# Mutating a minibinder against a MerR family regulator

The starting design is a 76-residue minibinder that lays its first strand alongside a strand of its target, a MerR family transcriptional regulator from Burkholderiales.

Target sequence: MTVTKTSVTVTTVLTEDTVLTVQELSTICCVEPAQVAALVGEGALDPVAGSGPDEWRFSGTALRRARQAFRLSRDFELSPAGAALALDLLDQIEQLRAQLRR

Starting binder: SNAYPNGLVVPQVNARAMSPEVVESIVRRLEELKKRLPFVIRVEGGHILVLMDADYAPEIAREFLRIAEEALAEHQ

The two are predicted to dock like this:
């Protein structure tokens, strides 16, 4: 009868095994599934599994990239293609910065 | 912004000792919370999991714990 008989512990699990569907990723990012699919079509996101949108699975790291793409699209009014280009350029900038630190 | 590199946070509660009524209460209250906060609910492996963007993690995790504790306190 005690409230603590079954302990409640909230633990954060950082798992490389956590995969997301298109629906789950779009919910977390506050976008429509079509917007996620558009980023895949532009090569800005790569599913880790699945042969079509209903079967795609995304890693947890895809969330970070999707967030960045959607933020750029919102802030600069970019098309999906524009966001993909911006992400590619940012990747290249980081690669060059890393080489300069050597 | 948030210090989580991948941006995904997945708090969970162990539901194995909970009655079905308590689990249903938690899930129902989480569904109400989804009206204002963006996260996904999974019930699997004897756990209730909540998947969220790290930017929302402090608020969603706090509400998740409150919901779970209140549902257990109201049991039976």
């Amino acid at each position: 009868m005690t409230v603590t008989k079954t302990s409640v512990t909230v633990t954060t699990v950082l798992t490389e095994d956590t995969v997301l569907t298109v629906q789950e990723l779009s919910t977390i990012c506050c976008v429509e599934p079509a917007q996620v699919a558009a980023l895949v079509g532009e090569g800005a996101l790569d599913p880790v599994a699945g042969s079509g949108p209903d079967e795609w699975r995304f890693s947890g790291t895809a969330l970070r990239r999707a967030r960045q793409a959607f933020r750029l699209s919102r802030d600069f009014e970019l098309s999906p293609a524009g966001a993909a280009l911006a992400l590619d350029l940012l990747d290249q900038i980081e690669q060059l910065r890393a080489q300069l630190r050597r | 912004s948030n210090a989580y590199p991948n941006g995904l946070v997945v708090p969970q509660v162990n539901a194995r000792a909970m009655s079905p009524e308590v689990v249903e209460s938690i899930v129902r209250r989480l569904e109400e919370l989804k009206k204002r906060l963006p996260f996904v609910i999974r019930v699997e492996g004897g756990h209730i999991l909540v998947l969220m963007d790290a930017d929302y993690a402090p608020e969603i995790a706090r509400e998740f714990l409150r919901i779970a504790e209140e549902a257990l306190a109201e049991h039976q």

Binder Val10 and Gln12 form backbone hydrogen bonds with target Val13 and Thr11. The binder's second helix covers target Val8 and Val10, while its other strands meet the target helices bearing Glu24, Ile28 and Arg67.

All structures and changes in binding here are computed, not measured. Each variant mutates the parent sequence, meaning the best binder so far.

## 1. What do L8W, V9L and L51F do together?

Leu8 rests against target Thr18 and Leu63, while Val9 and Leu51 only graze the target. The result is a predicted loss. Trp8 gains a backbone hydrogen bond with target Thr15 but loses leucine's packing, and binder Asn6 loses its bond to target Arg64. New packing by Leu9 and Phe51 apparently cannot compensate.

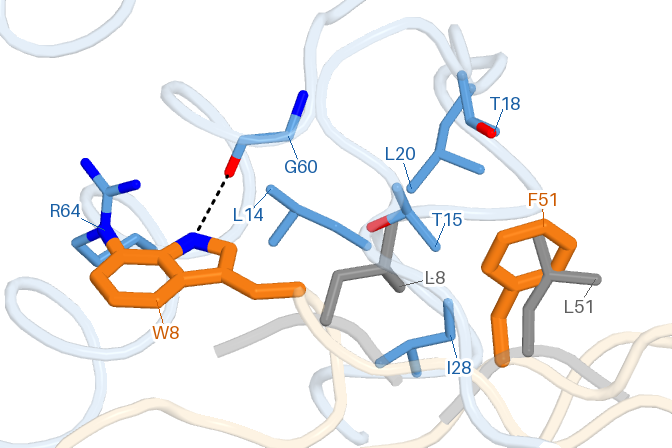
L8W and L51F (old side chains gray, new orange) near target Thr15, Thr18 and Leu20 (blue). Here and below, any dashes link polar atoms that lie close in one sampled model; the description keeps to bonds found in a majority of the models.

## 2. How do M52Q and A68V fare?

Met52 brushes target Ile28, and Ala68 brushes target Val8. The modelled interaction gets weaker. Val68 now sits against Val8, while Gln52 remains marginal, so the contacts offer no clear explanation.

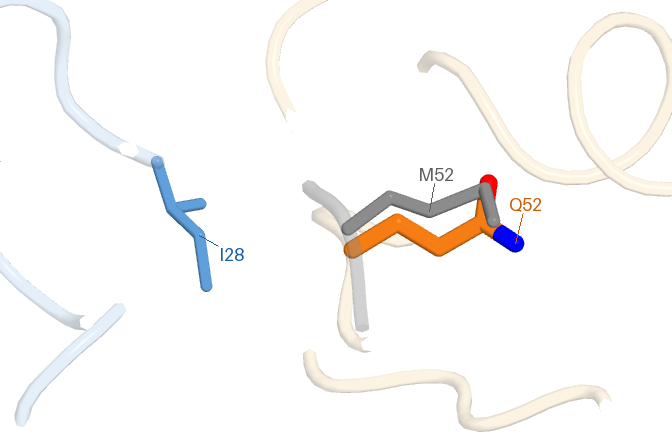
M52Q beside target Ile28.

## 3. What follows from P11L?

Pro11, in the first strand, lightly touches target Val10, Thr11 and Thr12. Leucine is predicted to boost binding and joins the parent sequence. It packs against target Val10 and Thr12, and binder Gln12 adds a hydrogen bond to Thr11. Leucine probably offers both longer reach and a backbone better suited to a strand.

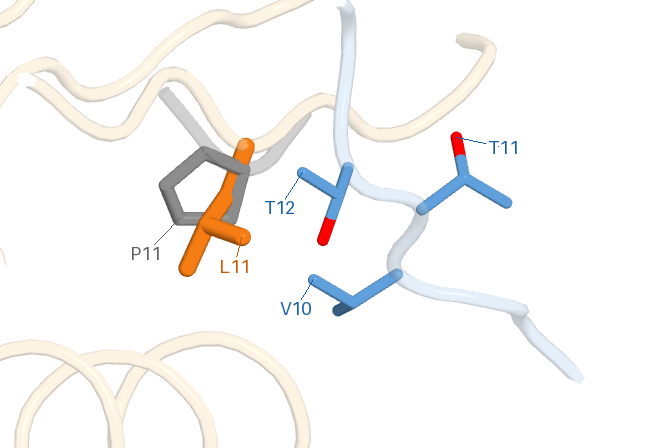
P11L with target Val10, Thr11 and Thr12.

## 4. What if M52Q comes with L65S?

Met52 skims target Ile28, and Leu65 covers target Val8 and Val10. Predicted binding is essentially unchanged, and neither mutation is kept. Both new residues make only faint contact, suggesting that leucine's packing at position 65 is dispensable.

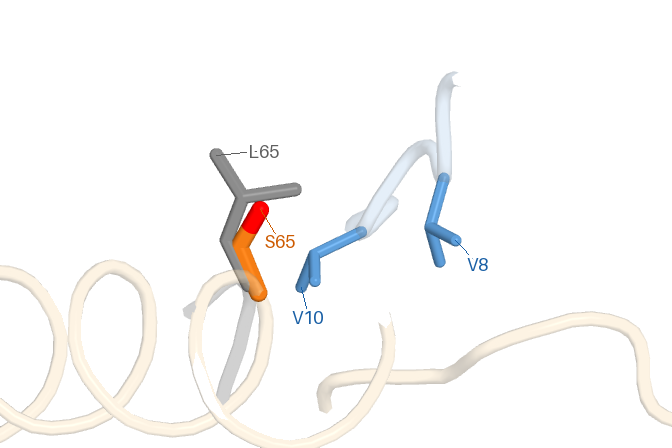
L65S with target Val8 and Val10.

## 5. Where do D53F, L65Q and L72V lead?

Asp53 forms a salt bridge with target Arg67; Leu65 and Leu72 together cover target Thr6, Val8 and Val10. The calculation favors this variant, and all three mutations carry forward.

Phe53 nestles among target Ile28, Cys29, Leu63 and Arg67. Gln65 hydrogen-bonds to the target backbone at Val8 and Val10, and Val72 retains leucine's contacts. Burying a largely hydrophobic patch may outweigh the lost salt bridge, though no mutation is tested alone.

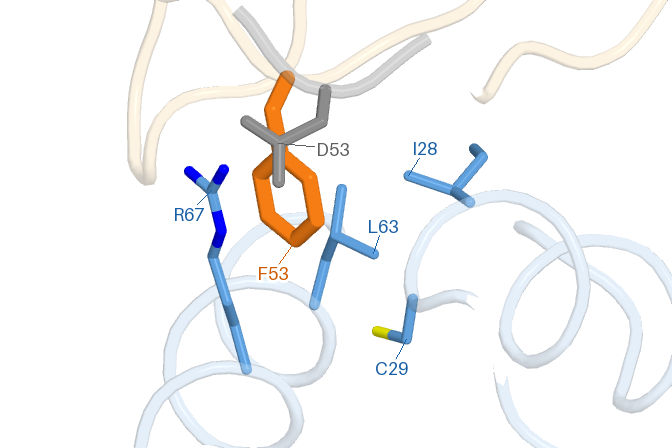
D53F among target Ile28, Cys29, Leu63 and Arg67.

## 6. What happens with F53D and A68M?

Phe53 occupies that patch, and Ala68 now contacts target Val8. This pair is predicted to diminish binding. Asp53 recovers the salt bridge but abandons target Ile28, Cys29 and Leu63, while Met68 stays on Val8. Uncovering the patch is a likely cause, although methionine's bulk may contribute.

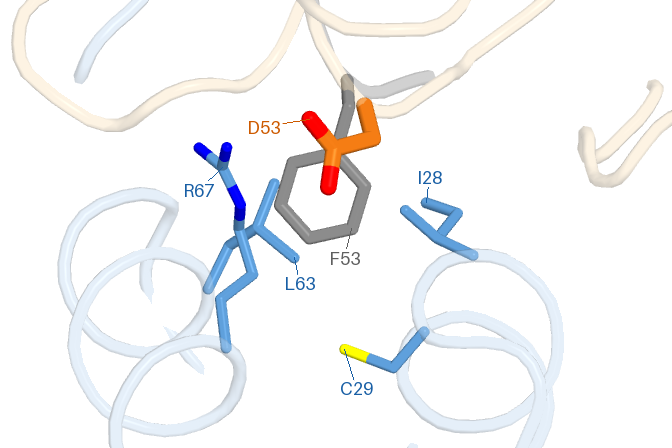
F53D among target Ile28, Cys29, Leu63 and Arg67.

## 7. How about L8M, V10Y and F53Q?

Leu8 touches target Thr18 and Leu63, binder Val10 pairs with target Val13, and Phe53 covers the patch. A large predicted loss follows. Met8 trades Thr18 for target Leu20, Tyr10 hydrogen-bonds to Thr18, and Gln53 bonds to target Ile28 and Arg67. These polar links may be poor substitutes for the ring's packing against Cys29 and Leu63.

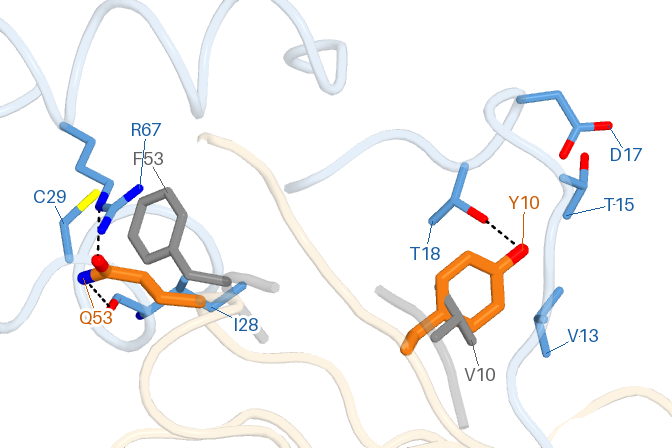
V10Y and F53Q near target Val13, Thr18, Ile28 and Arg67.

## 8. What comes of F53R, Y56Q and Q65I?

Phe53 lies against target Arg67, which Tyr56 grazes, and Gln65 bonds to the target backbone. The modelled interaction gets much weaker. Arg53 puts a positive charge beside Arg67, Gln56 makes no lasting contact, and Ile65 cannot form glutamine's hydrogen bonds. Repulsion and reduced patch coverage plausibly contribute.

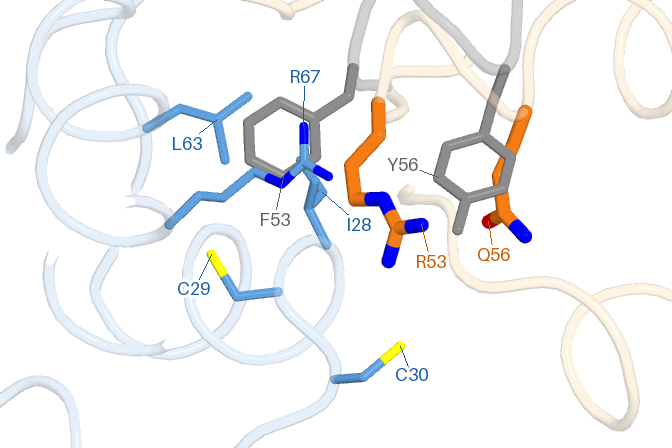
F53R and Y56Q near target Ile28, Leu63 and Arg67.

## 9. Does P38R change anything?

Pro38, in a loop, leans on target Cys30. Arginine is disfavored by the calculation. It still touches Cys30, so contacts do not explain the result; proline's rigidity may help shape the loop.

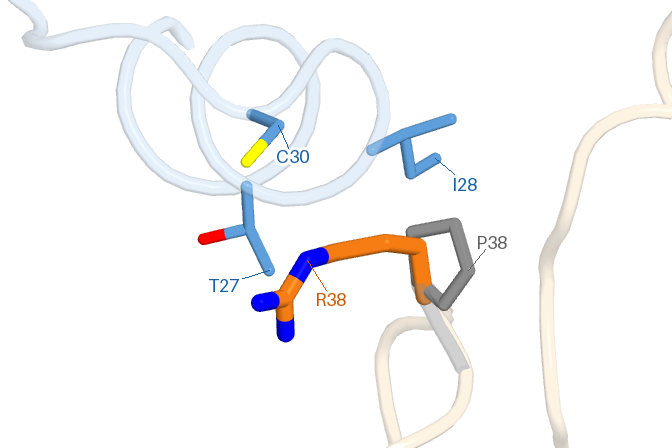
P38R near target Thr27, Ile28 and Cys30.

## 10. What is the effect of Q76N?

The binder's last residue, Gln76, hydrogen-bonds to target Thr6. Predicted binding holds about steady, and the parent sequence stays. The shorter asparagine scarcely reaches Thr6, suggesting that this terminal bond contributes little.

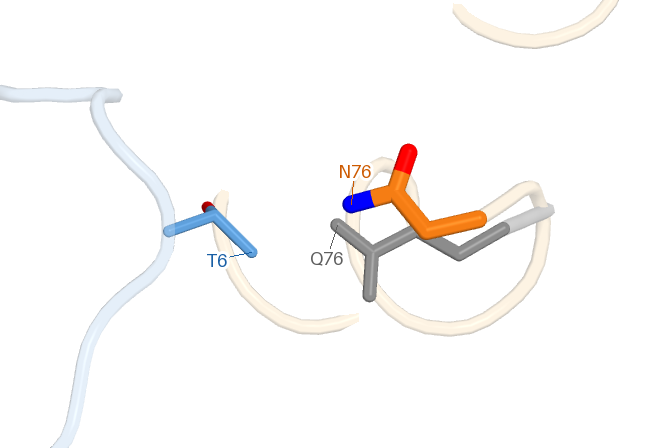
Q76N beside target Thr6.

## 11. How do A3D, F39H and R42Q turn out?

Ala3 and Phe39 skim target Leu14 and Thr27, respectively. Arg42 bonds to the backbone of target Val19 and forms a salt bridge with target Glu24. The calculation strongly disfavors the variant and cannot place it reliably, leaving its contacts unknown. Removing arginine's anchoring interactions is a plausible but unisolated cause.

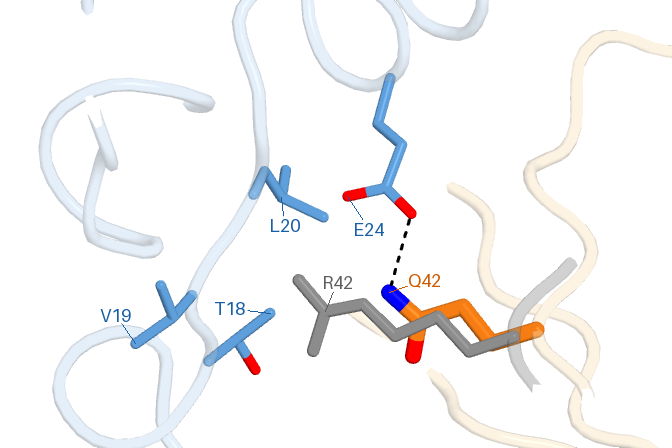
R42Q with target Val19 and Glu24.

## 12. What do L8H and D55Y bring?

Leu8 meets target Thr18 and Leu63, while Asp55 pairs with the charge of target Arg67. The mutations bring a predicted loss. His8 retains only Leu63, and Tyr55 finds no stable partner. Reduced hydrophobic packing, the missing salt bridge or both could be responsible.

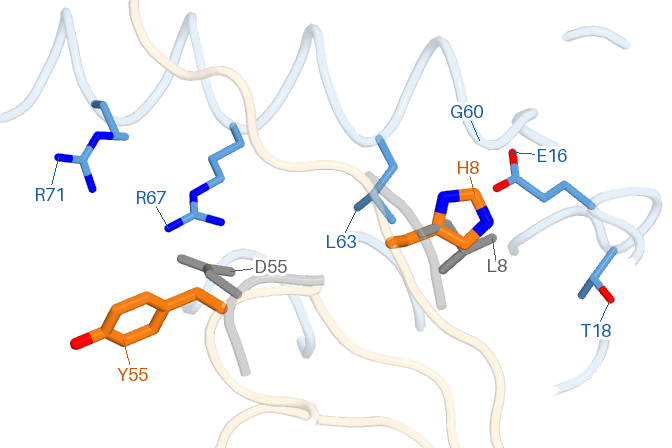
L8H and D55Y near target Thr18, Leu63 and Arg67.

## 13. How does the binder respond to Y4D and Q65E?

Tyr4 rests on target Thr12 and Leu14, and Gln65 bonds to the backbone of target Val8 and Val10. The modelled interaction gets stronger, and both mutations enter the parent sequence.

Asp4 forms a salt bridge with target Arg64. Nearby, binder Pro5 and Asn6 gain hydrogen bonds to target Arg67, and Asn6 also to target Arg71. Glu65 still touches Val10 but loses the backbone bonds, so the benefit more likely comes from the loop engaging these arginines.

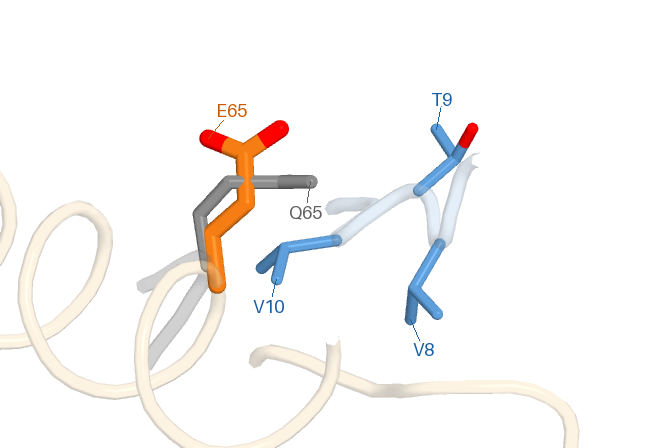
Q65E beside target Val8, Thr9 and Val10.

## 14. What does N6M do?

Asn6 hydrogen-bonds to target Arg67 and Arg71. Methionine is predicted to diminish binding sharply. It lies against Arg67, but both bonds disappear, as does the one from binder Pro5. Asparagine's polar amide appears to hold this loop against the arginines.

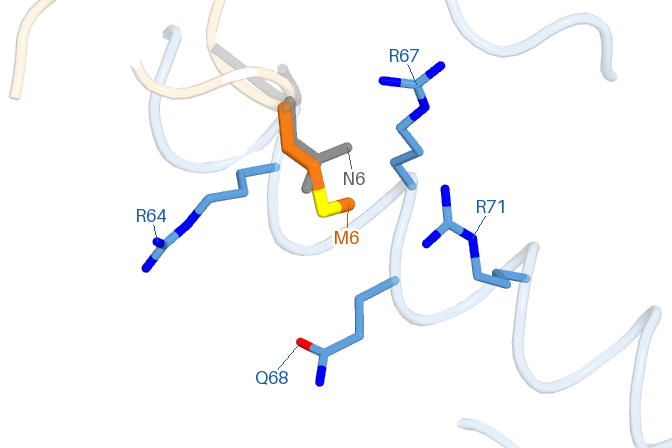
N6M near target Arg64, Arg67 and Arg71.

## 15. What results from G7P, K34S and Q76I?

Gly7 and Lys34 graze target Arg64 and Thr27, respectively, and Gln76 bonds to target Thr6. The predicted loss is large. Pro7 and Ser34 lack persistent contacts, while Ile76 rests on Thr6. Binder Pro5 and Asn6 lose their earlier hydrogen bonds, although new links to target Arg67 form. Proline may be distorting a loop that needs glycine's flexibility.

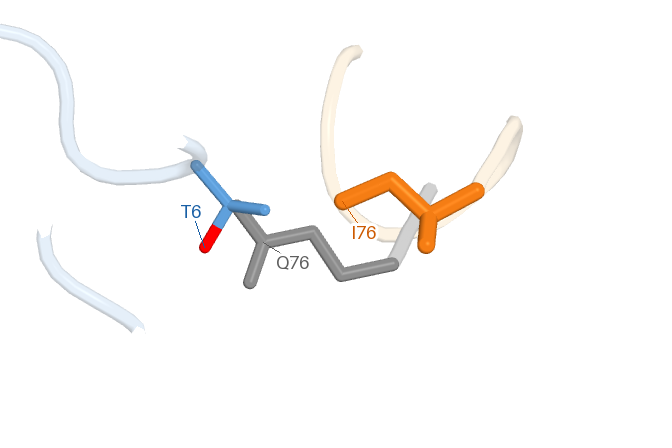
Q76I beside target Thr6.

## 16. How does D4P compare with the parent sequence?

Asp4 makes a salt bridge with target Arg64. With proline, the modelled interaction gets weaker. Pro4 has no consistent target contact, and binder Leu8 slips off target Gly60. This supports a role for the charge pair, though proline may also reshape the loop.

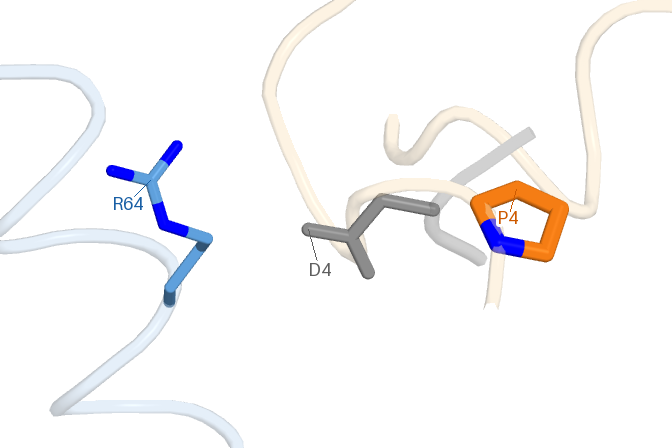
D4P beside target Arg64.

## 17. What about P5R, R42E and E65Q?

Pro5 bonds through its backbone to target Arg67, Arg42 holds target Val19 and Glu24, and Glu65 touches target Val10. The combination is heavily disfavored by the calculation, with no dependable bound arrangement. Repulsion is conceivable, since in the parent's geometry Glu42 would face Glu24 and Arg5 would approach Arg67.

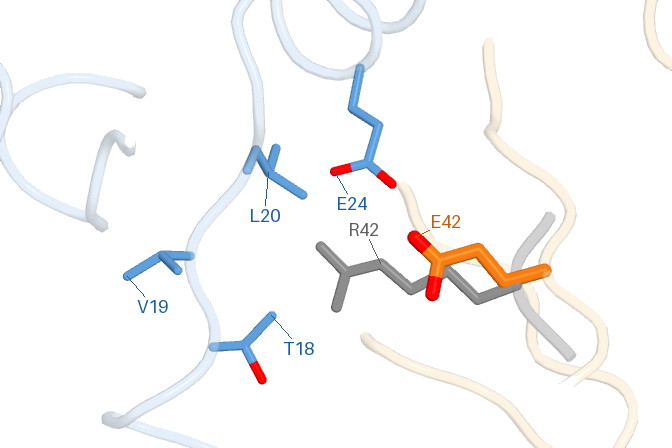
R42E with target Val19 and Glu24.

## 18. How do V40I and E69L play out?

Val40 fits against target Glu24, Thr27 and Ile28, and Glu69 against target Val8. The outcome is a predicted loss. Ile40 loses Thr27, while Leu69 keeps Val8. Isoleucine may fit this helix surface less well, but the two effects cannot be separated.

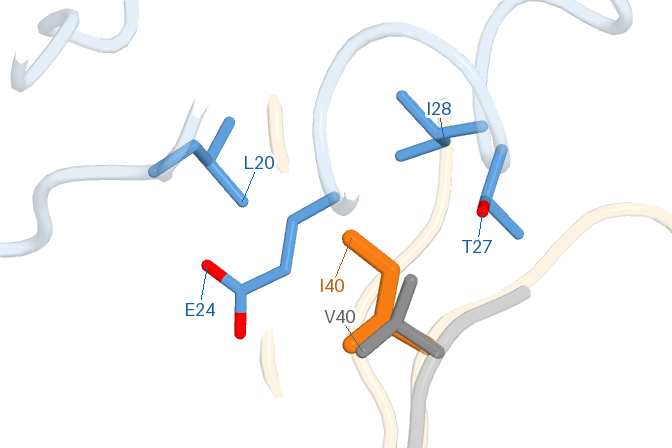
V40I near target Glu24, Thr27 and Ile28.

## Which design comes out best?

The best design carries Y4D, P11L, D53F, L65E and L72V. It shows a large predicted gain over the start, with a confidently modelled interface.

Final binder: SNADPNGLVVLQVNARAMSPEVVESIVRRLEELKKRLPFVIRVEGGHILVLMFADYAPEIAREFERIAEEAVAEHQ

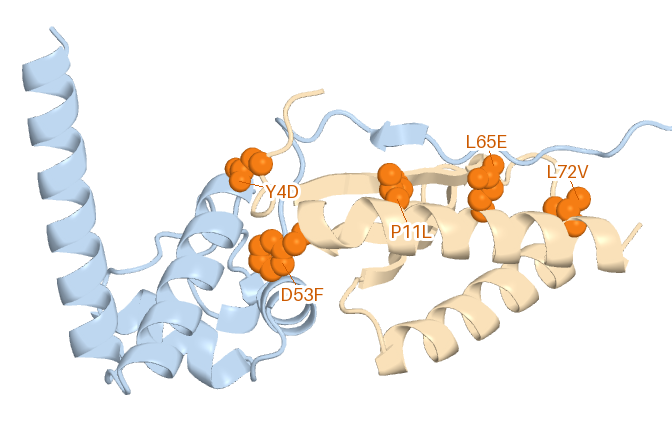
The final complex, with the target pale blue, the binder pale orange and side chains that differ from the start as orange spheres.

## What does this target want from a binder?

The predictions favor strand pairing through binder Val10 and Gln12, supported by leucines at positions 8 and 11. They also favor designs with phenylalanine at 53, covering target Ile28, Cys29 and Leu63, over those with polar or charged residues there. Compact Pro38 and Val40 complete the binder's packing nearby.

Around this, the favored chemistry is polar. Binder Asp4, Asn6 and Asp55 meet the target's arginines with negative charges or hydrogen bonds, and binder Arg42 complements target Glu24. Binder positions 65 and 76 appear more tolerant.

The predictions argue against removing those polar anchors, bringing like charges together or adding proline at binder positions 4 or 7. Single mutations support the preferences at 4, 6, 11 and 38, while the other preferences are inferred from combined changes.